Designing an antibody against a DUF1871 protein

The target is a bacterial protein containing a DUF1871 domain. Its site combines helical surface with neighbouring loops, and the binder is an antibody Fv.

Target sequence: MANVEAVQAILRRWDPMDLAPGEFAPADEYDSYAPQIVSLVAQGCSVEQIFDHLQRLRSGMVCMRENPKHDKEIAGEIIATLRGDLGMDFNPSVSQ

Starting design: VH: EVQLVESGGGLVQPKGSLKLSCAASGFNFSYSTLNWVRQAPGKGLEWVARIELEFFDYVTYYADSVKDRFTISRDDSQSMLYLQMNNLKTEDTAMYYCVRNSGVYWGQGTSVTVSS VL: DIQMTQSPASLSASVGETVTITCRASGNVGRFLAWFQQKQGKSPQLLVYNLYKLEDGVPSRFSGSGSGTQYSLKINSLQPEDFGSYYCQHLSRLTMTFGGGTKLEIK

The two are predicted to dock like this:
Amino acid sequence: MANVEAVQAILRRWDPMDLAPGEFAPADEYDSYAPQIVSLVAQGCSVEQIFDHLQRLRSGMVCMRENPKHDKEIAGEIIATLRGDLGMDFNPSVSQ
Amino acid sequence: EVQLVESGGGLVQPKGSLKLSCAASGFNFSYSTLNWVRQAPGKGLEWVARIELEFFDYVTYYADSVKDRFTISRDDSQSMLYLQMNNLKTEDTAMYYCVRNSGVYWGQGTSVTVSS
Amino acid sequence: DIQMTQSPASLSASVGETVTITCRASGNVGRFLAWFQQKQGKSPQLLVYNLYKLEDGVPSRFSGSGSGTQYSLKINSLQPEDFGSYYCQHLSRLTMTFGGGTKLEIK
Repeated sequence: MANVEAVQAILRRWDPMDLAPGEFAPADEYDSYAPQIVSLVAQGCSVEQIFDHLQRLRSGMVCMRENPKHDKEIAGEIIATLRGDLGMDFNPSVSQ
Repeated sequence: EVQLVESGGGLVQPKGSLKLSCAASGFNFSYSTLNWVRQAPGKGLEWVARIELEFFDYVTYYADSVKDRFTISRDDSQSMLYLQMNNLKTEDTAMYYCVRNSGVYWGQGTSVTVSS
Repeated sequence: DIQMTQSPASLSASVGETVTITCRASGNVGRFLAWFQQKQGKSPQLLVYNLYKLEDGVPSRFSGSGSGTQYSLKINSLQPEDFGSYYCQHLSRLTMTFGGGTKLEIK
């Protein structure tokens, strides 16, 4: 299943440490976080639970600032990518 | 609106002990990494200790100069950060700052003087 | 363990001048470098983070730059409120390290 690869691409755009993966850091800098996130979504986690997970990951990284708006947007994109491909939206708080 | 208020400083003799507190408000304390940074009179800034959030098992880190003498801890339910300082030395004399994350927010500091 | 060597230790300059403060790291710090200003009797305040990003409210006359092991804070057209002490900071996963500081005084 390409779900892990889809989330990896999203996490590279998330880029919480502002490293521009592939330019100032290896392209796979955040890729190892993807399998757990796919599993959380498969267990039925809401966008708010994925948002909370991303906030906690950010807090453990070498980051100077919080960015909850960006984290929420990325969480919504992850949920939409993994769940929304059949035209149903079970999570109306998924980001616009 | 972010506030960090340090307290517990004072005059103490060498080999003595002191516990500093930092009361925090205006942000999600339980999602923040917290630090103590100190500044000796007329000197530069020196990082002292860091404590991670519960998500990372409250892992702690210390500068070599204070390791085994100082203990950083936190109480997320009361939004409090602490620094227990034991076996104090004159070189521990400094202003001690509570610092959220990596320096975006600083308290005003509490003064510690270690003198006979 | 990255060590930060900051220079000069003190600097005198006139209002309107442009000054540069340098921080040398013992290894490559990438973008994990910040600059702080501390006025006498006050807590440090963040000026620049992630190497070149200005904190909100910081005037555009401040700029950060560098690569590898050499990093600089440049202050164009000094104003009276710019006098004080400046510190670079490196942040790693385990620790943070400050440079020794630069005291910027009015000439």

Numbering runs sequentially along each chain, and residues without a heavy-chain or light-chain label are the target's. All structures and effects here are model predictions, untested by experiment. Each mutant is made from, and compared with, the template, the best design so far.

1. What does light-chain G30->R do, where the CDR-L1 glycine has no steady contact? The mutant is predicted to bind more tightly and becomes the template. The arginine only brushes L19, F24, A25 and E29. Attraction to acidic E29 may help, though such faint contacts explain little.

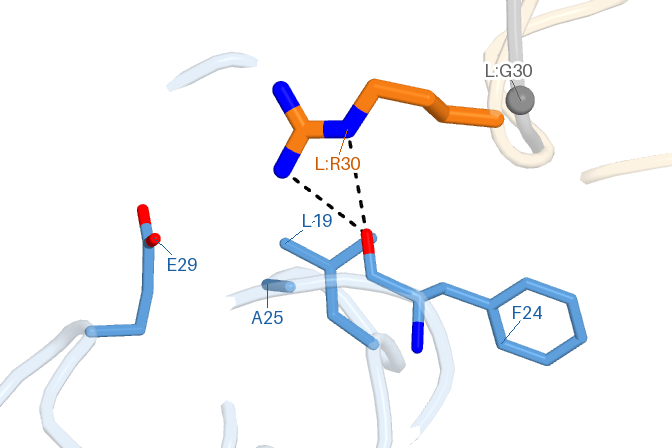
Light-chain G30->R beside L19, F24, A25 and E29, with the old side chain gray, the new one orange and the target blue. The close-ups each come from a single predicted structure, whose polar contacts are dashed; the text follows the consensus of the predictions, so the two can differ.

2. What follows from heavy-chain T33->V/E52->N? The CDR-H1 threonine hydrogen-bonds to the S59 backbone, while the CDR-H2 glutamate grazes S59 and G60. Predicted affinity increases, and both substitutions stay. The valine makes little contact, but the asparagine hydrogen-bonds to the G60 backbone. A neutral amide plausibly suits exposed backbone better than a carboxylate, though neither substitution is tested alone.

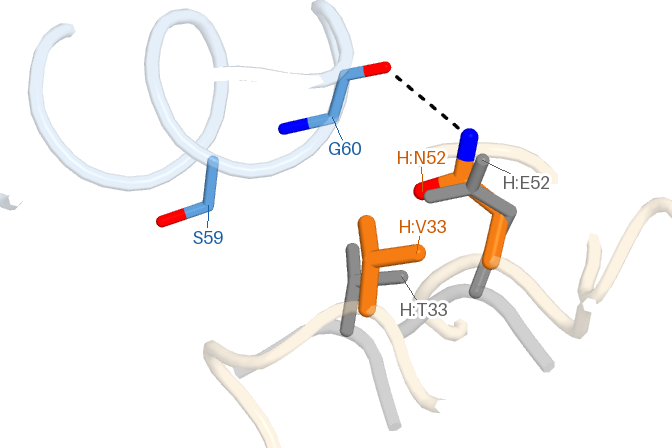
Heavy-chain T33->V/E52->N with S59 and G60.

3. How does heavy-chain Y31->F fare? The tyrosine hydrogen-bonds to D52, lies against D52, Q55 and R56, and bonds through its backbone to S59. Predicted affinity is essentially unchanged, so the template stands. Phenylalanine keeps the packing and backbone bond, suggesting that the hydroxyl adds little.

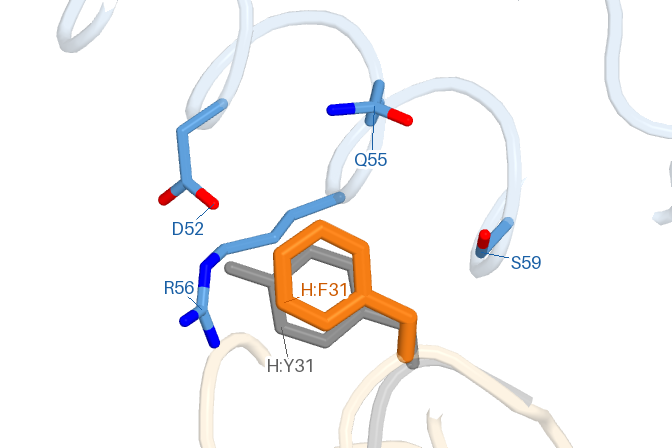
Heavy-chain Y31->F with D52, Q55, R56 and S59.

4. What about heavy-chain F55->L with light-chain R93->Y? The phenylalanine rests on H53, R56 and L57, and the CDR-L3 arginine forms a salt bridge with E29. This mutant is expected to be a stronger binder and becomes the template. Leucine covers the same three residues, so a ring seems unnecessary there, while tyrosine gives up the bridge and just grazes V62. These contacts do not explain the gain.

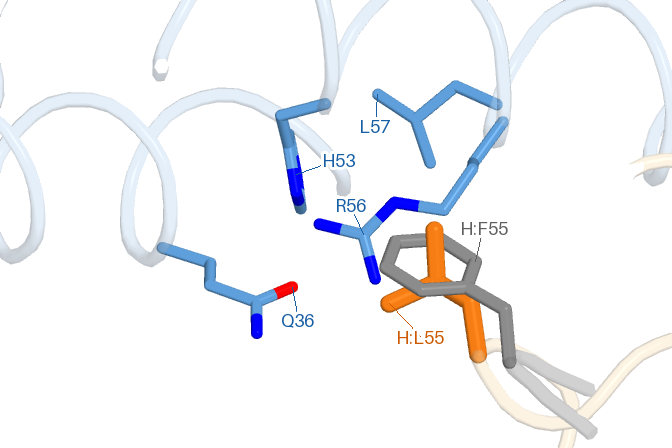
Heavy-chain F55->L with Q36, H53, R56 and L57.

5. What happens with heavy-chain Y31->F/S32->Y/L53->N/V104->D? The tyrosine engages D52, R56 and S59, the serine skims S59, the leucine lies on R56 and S59, and the CDR-H3 valine on M64 and R65. Predicted affinity increases, and all four are carried forward. The phenylalanine packs against D52, Q55 and R56, and the new tyrosine meets S59 and hydrogen-bonds to E66. The asparagine bonds to the R56 backbone, and the aspartate keeps valine's packing while pairing with R65. The added polar partnerships probably help, but their shares cannot be separated.

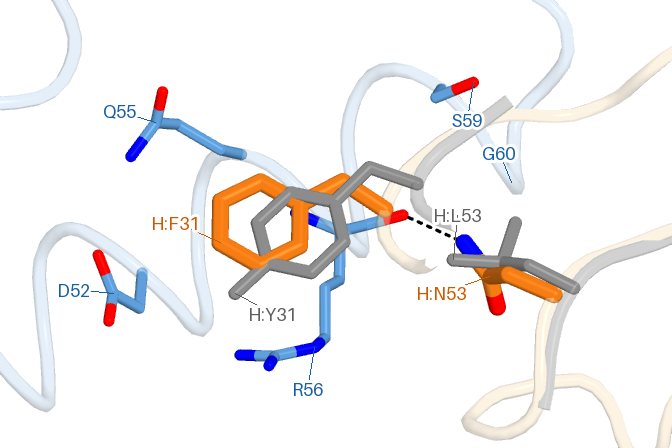
Heavy-chain Y31->F/L53->N with D52, Q55, R56, S59 and G60.

6. Where does heavy-chain N53->A with light-chain N50->K lead? The first asparagine bonds to the R56 backbone, and the second lightly touches M17 and D18. The mutant is predicted to bind far more weakly and is dropped. Lysine reaches M17, D18 and the P16 backbone, but alanine holds nothing, and heavy-chain N52 loses G60. Disrupted CDR-H2 backbone bonds are a likely cause, though the lysine may also contribute.

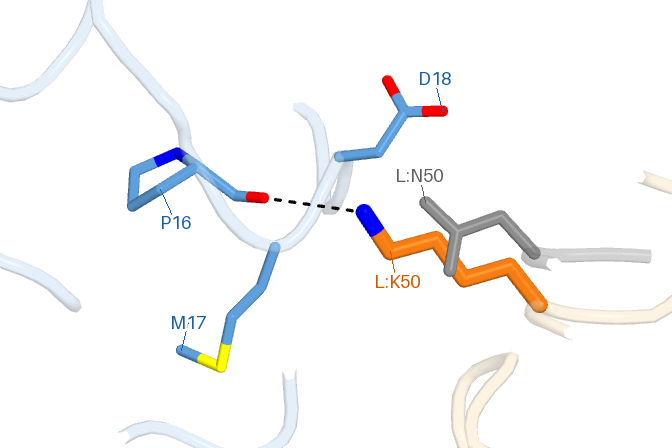
Light-chain N50->K with P16, M17 and D18.

7. What does light-chain Y52->K do to a position that hydrogen-bonds to D18? Predicted affinity hardly moves, and the template stays. Despite its complementary charge, lysine finds no steady partner, so the tyrosine's bond appears dispensable.

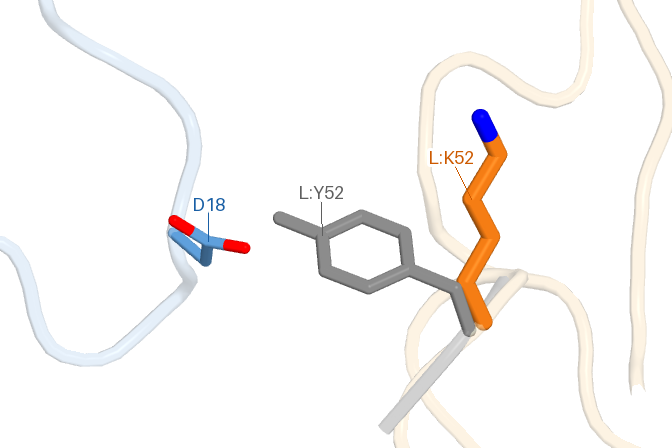
Light-chain Y52->K with D18.

8. And light-chain R31->D, where the arginine forms a salt bridge and a backbone hydrogen bond with D18 and leans on F24? The mutant is predicted to bind about as tightly and is not adopted. Aspartate makes no lasting contact. Perhaps these interactions are exposed enough that water readily replaces them.

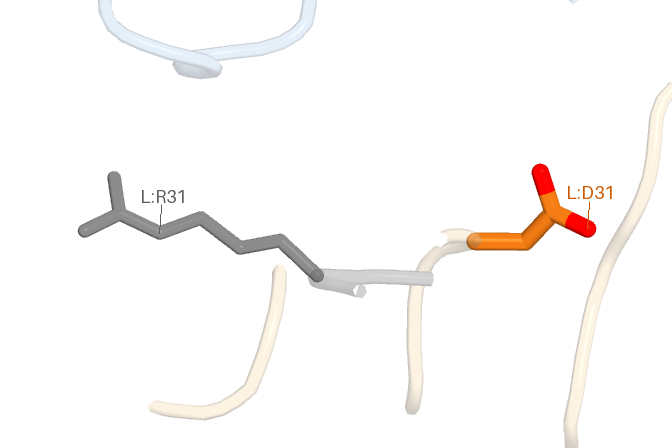
Light-chain R31->D, with the old binder laid onto the new pose and no target residue near enough to draw.

9. What comes of heavy-chain Y32->D/F56->W with light-chain Y52->L/L91->F? In order, the old residues touch S59 and E66; Y33, L57 and G60; D18; and V62. The result is expected to be a weaker binder and is set aside. Tryptophan adds M61 and the R56 backbone, and phenylalanine adds C63 and M64. However, aspartate bonds only to S59, leucine loses D18, and heavy-chain V33 and N52 lose their bonds to S59 and G60. The bulkier rings may displace these anchors, or the aspartate may sit poorly near E66.

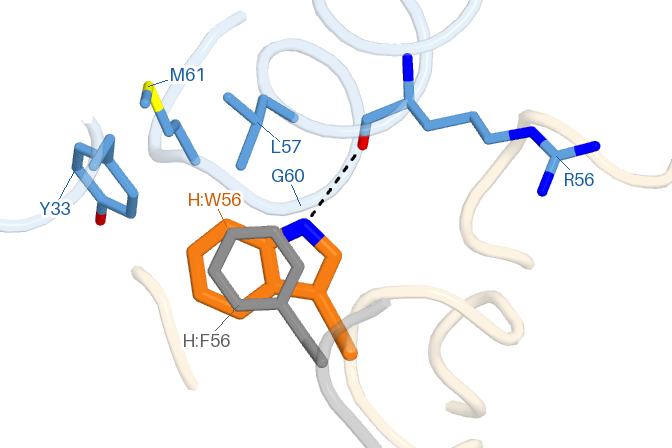
Heavy-chain F56->W with Y33, R56, L57, G60 and M61.

10. What is the effect of heavy-chain G103->L, at a CDR-H3 glycine that just reaches M64? Predicted affinity decreases, so glycine stays. Leucine finds no steady contact, while heavy-chain N101 loses its bond to the M64 backbone and light-chain L46 its packing on M64. The loop probably needs glycine's small size or flexibility to fit around the methionine.

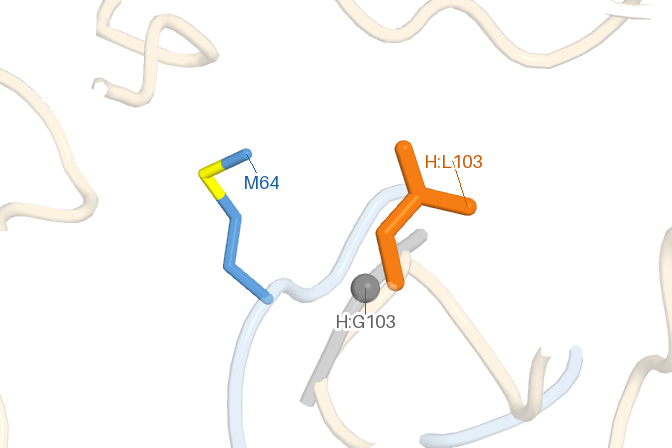
Heavy-chain G103->L with M64.

11. How about heavy-chain D104->G? The aspartate packs against M64 and R65 and pairs with R65's charge. The mutant is predicted to bind more weakly and is discarded. Glycine scarcely reaches M64, and contacts around G60 rearrange. This single substitution shows that the side chain matters in the model, probably through both charge and packing.

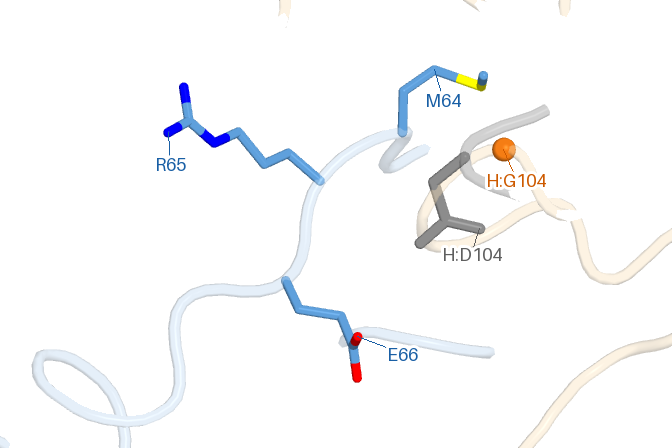
Heavy-chain D104->G with M64, R65 and E66.

12. What results from heavy-chain L55->N/N101->D with light-chain R31->E/F32->W? The leucine covers H53, R56 and L57, the asparagine bonds to S59 and the M64 backbone, the arginine holds D18 and F24, and the phenylalanine meets M17 and L19. Predicted affinity falls, and the template remains. The new asparagine retains only R56, aspartate only S59, and glutamate grazes D18, while tryptophan trades M17 for M64. Since an acid is tolerated at light-chain 31, the other three substitutions are likelier causes.

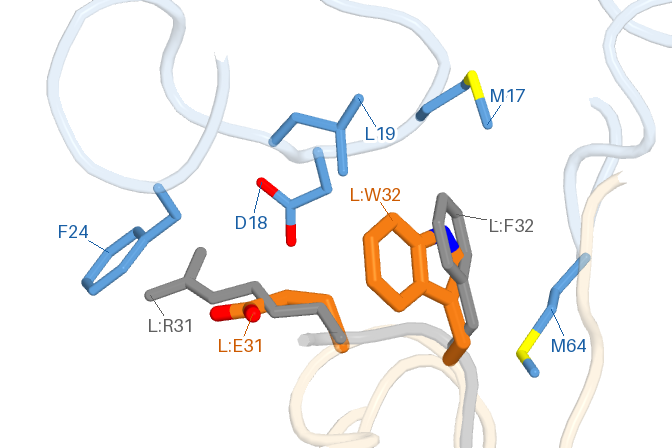
Light-chain R31->E/F32->W with M17, D18, L19, F24 and M64.

13. What does heavy-chain S102->Y/G103->V do, where serine rests on M64 and glycine skims it? A weaker binder is expected, and neither substitution is kept. Tyrosine only brushes S59 and C63, and valine has no steady partner. Heavy-chain N101 and light-chain L46 lose the same M64 contacts as in mutant 10, again suggesting little room in this turn.

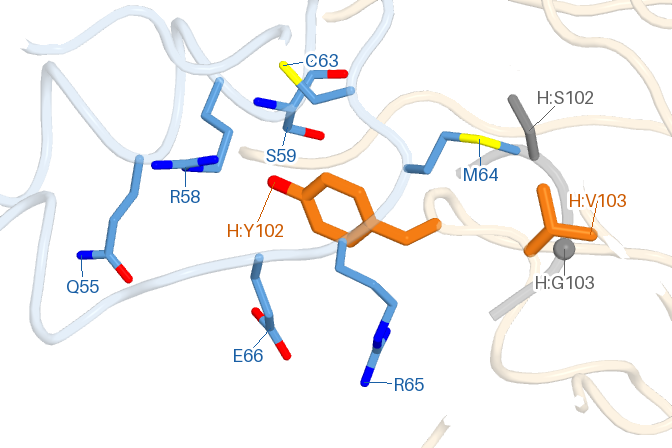
Heavy-chain S102->Y/G103->V near S59, C63, M64, R65 and E66, with the old binder laid onto the new pose.

14. How does heavy-chain F31->V/R100->H/N101->H/D104->W turn out? Phenylalanine lies on D52, Q55 and R56, arginine pairs with E66 while near R65, asparagine holds S59 and M64, and aspartate pairs with R65. Predicted affinity decreases sharply, and the mutant is dropped. Tryptophan spreads across C63 to E66, and heavy-chain H101 bonds to the S59 and C63 backbone. Yet valine loses D52, both CDR-H3 salt bridges vanish, and heavy-chain N52 releases G60. Broader packing apparently cannot replace those interactions.

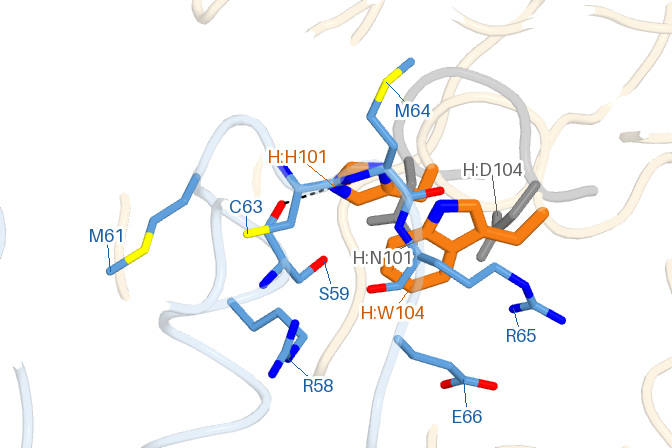
Heavy-chain N101->H/D104->W with S59, C63, M64, R65 and E66.

15. What about heavy-chain F31->K/N52->Q/N53->Y/N101->L? The phenylalanine packs against D52, Q55 and R56, and the asparagines bond to the backbone of G60, R56 and M64, respectively. The mutant is predicted to bind much more weakly and is rejected. No reliable bound structure emerges, so new contacts cannot be assigned. Replacing three backbone-reading amides together is a plausible cause.

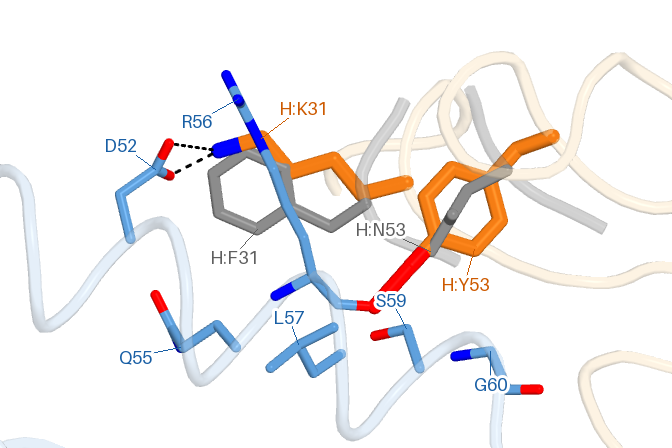
Heavy-chain F31->K/N53->Y with D52, Q55, R56, L57, S59 and G60.

The best design overall is mutant 5, which also carries the substitutions of mutants 1, 2 and 4. It has a confidently modelled interface and is predicted to bind far more tightly than the starting design.

Final design: VH: EVQLVESGGGLVQPKGSLKLSCAASGFNFSFYVLNWVRQAPGKGLEWVARINNELFDYVTYYADSVKDRFTISRDDSQSMLYLQMNNLKTEDTAMYYCVRNSGDYWGQGTSVTVSS VL: DIQMTQSPASLSASVGETVTITCRASGNVRRFLAWFQQKQGKSPQLLVYNLYKLEDGVPSRFSGSGSGTQYSLKINSLQPEDFGSYYCQHLSYLTMTFGGGTKLEIK

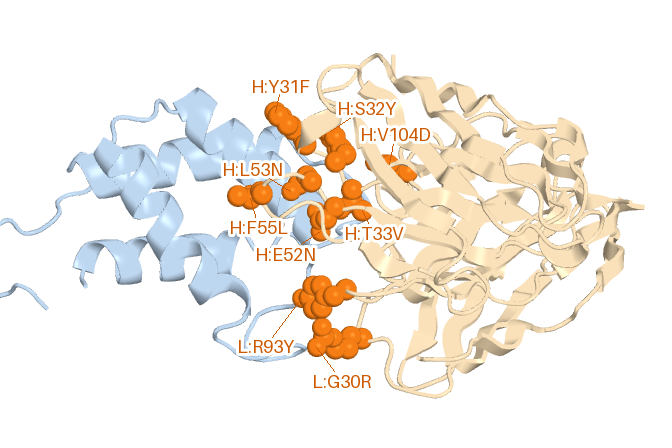
The final complex, with the target pale blue, the binder pale orange and side chains that differ from the start as orange spheres.

What, then, does this target want? The predictions favor a heavy chain that follows the stretch from D52 to E66. Asparagines at heavy-chain 52, 53 and 101 bond to exposed backbone, though the evidence for them comes from combined substitutions. An aromatic ring at heavy-chain 31 and hydrophobic side chains at 55 and 56 cover the helix. Heavy-chain D104 answers R65, heavy-chain R100 and Y32 answer E66, and a compact turn with glycine at heavy-chain 103 accommodates M64.

Arginine is favored at light-chain 30, whereas light-chain 31 and 52 can each give up their D18 contacts at little predicted cost. The predictions argue against bulk in the CDR-H3 turn, removing the side chain of heavy-chain D104, and trading backbone hydrogen bonds or CDR-H3 salt bridges for larger rings.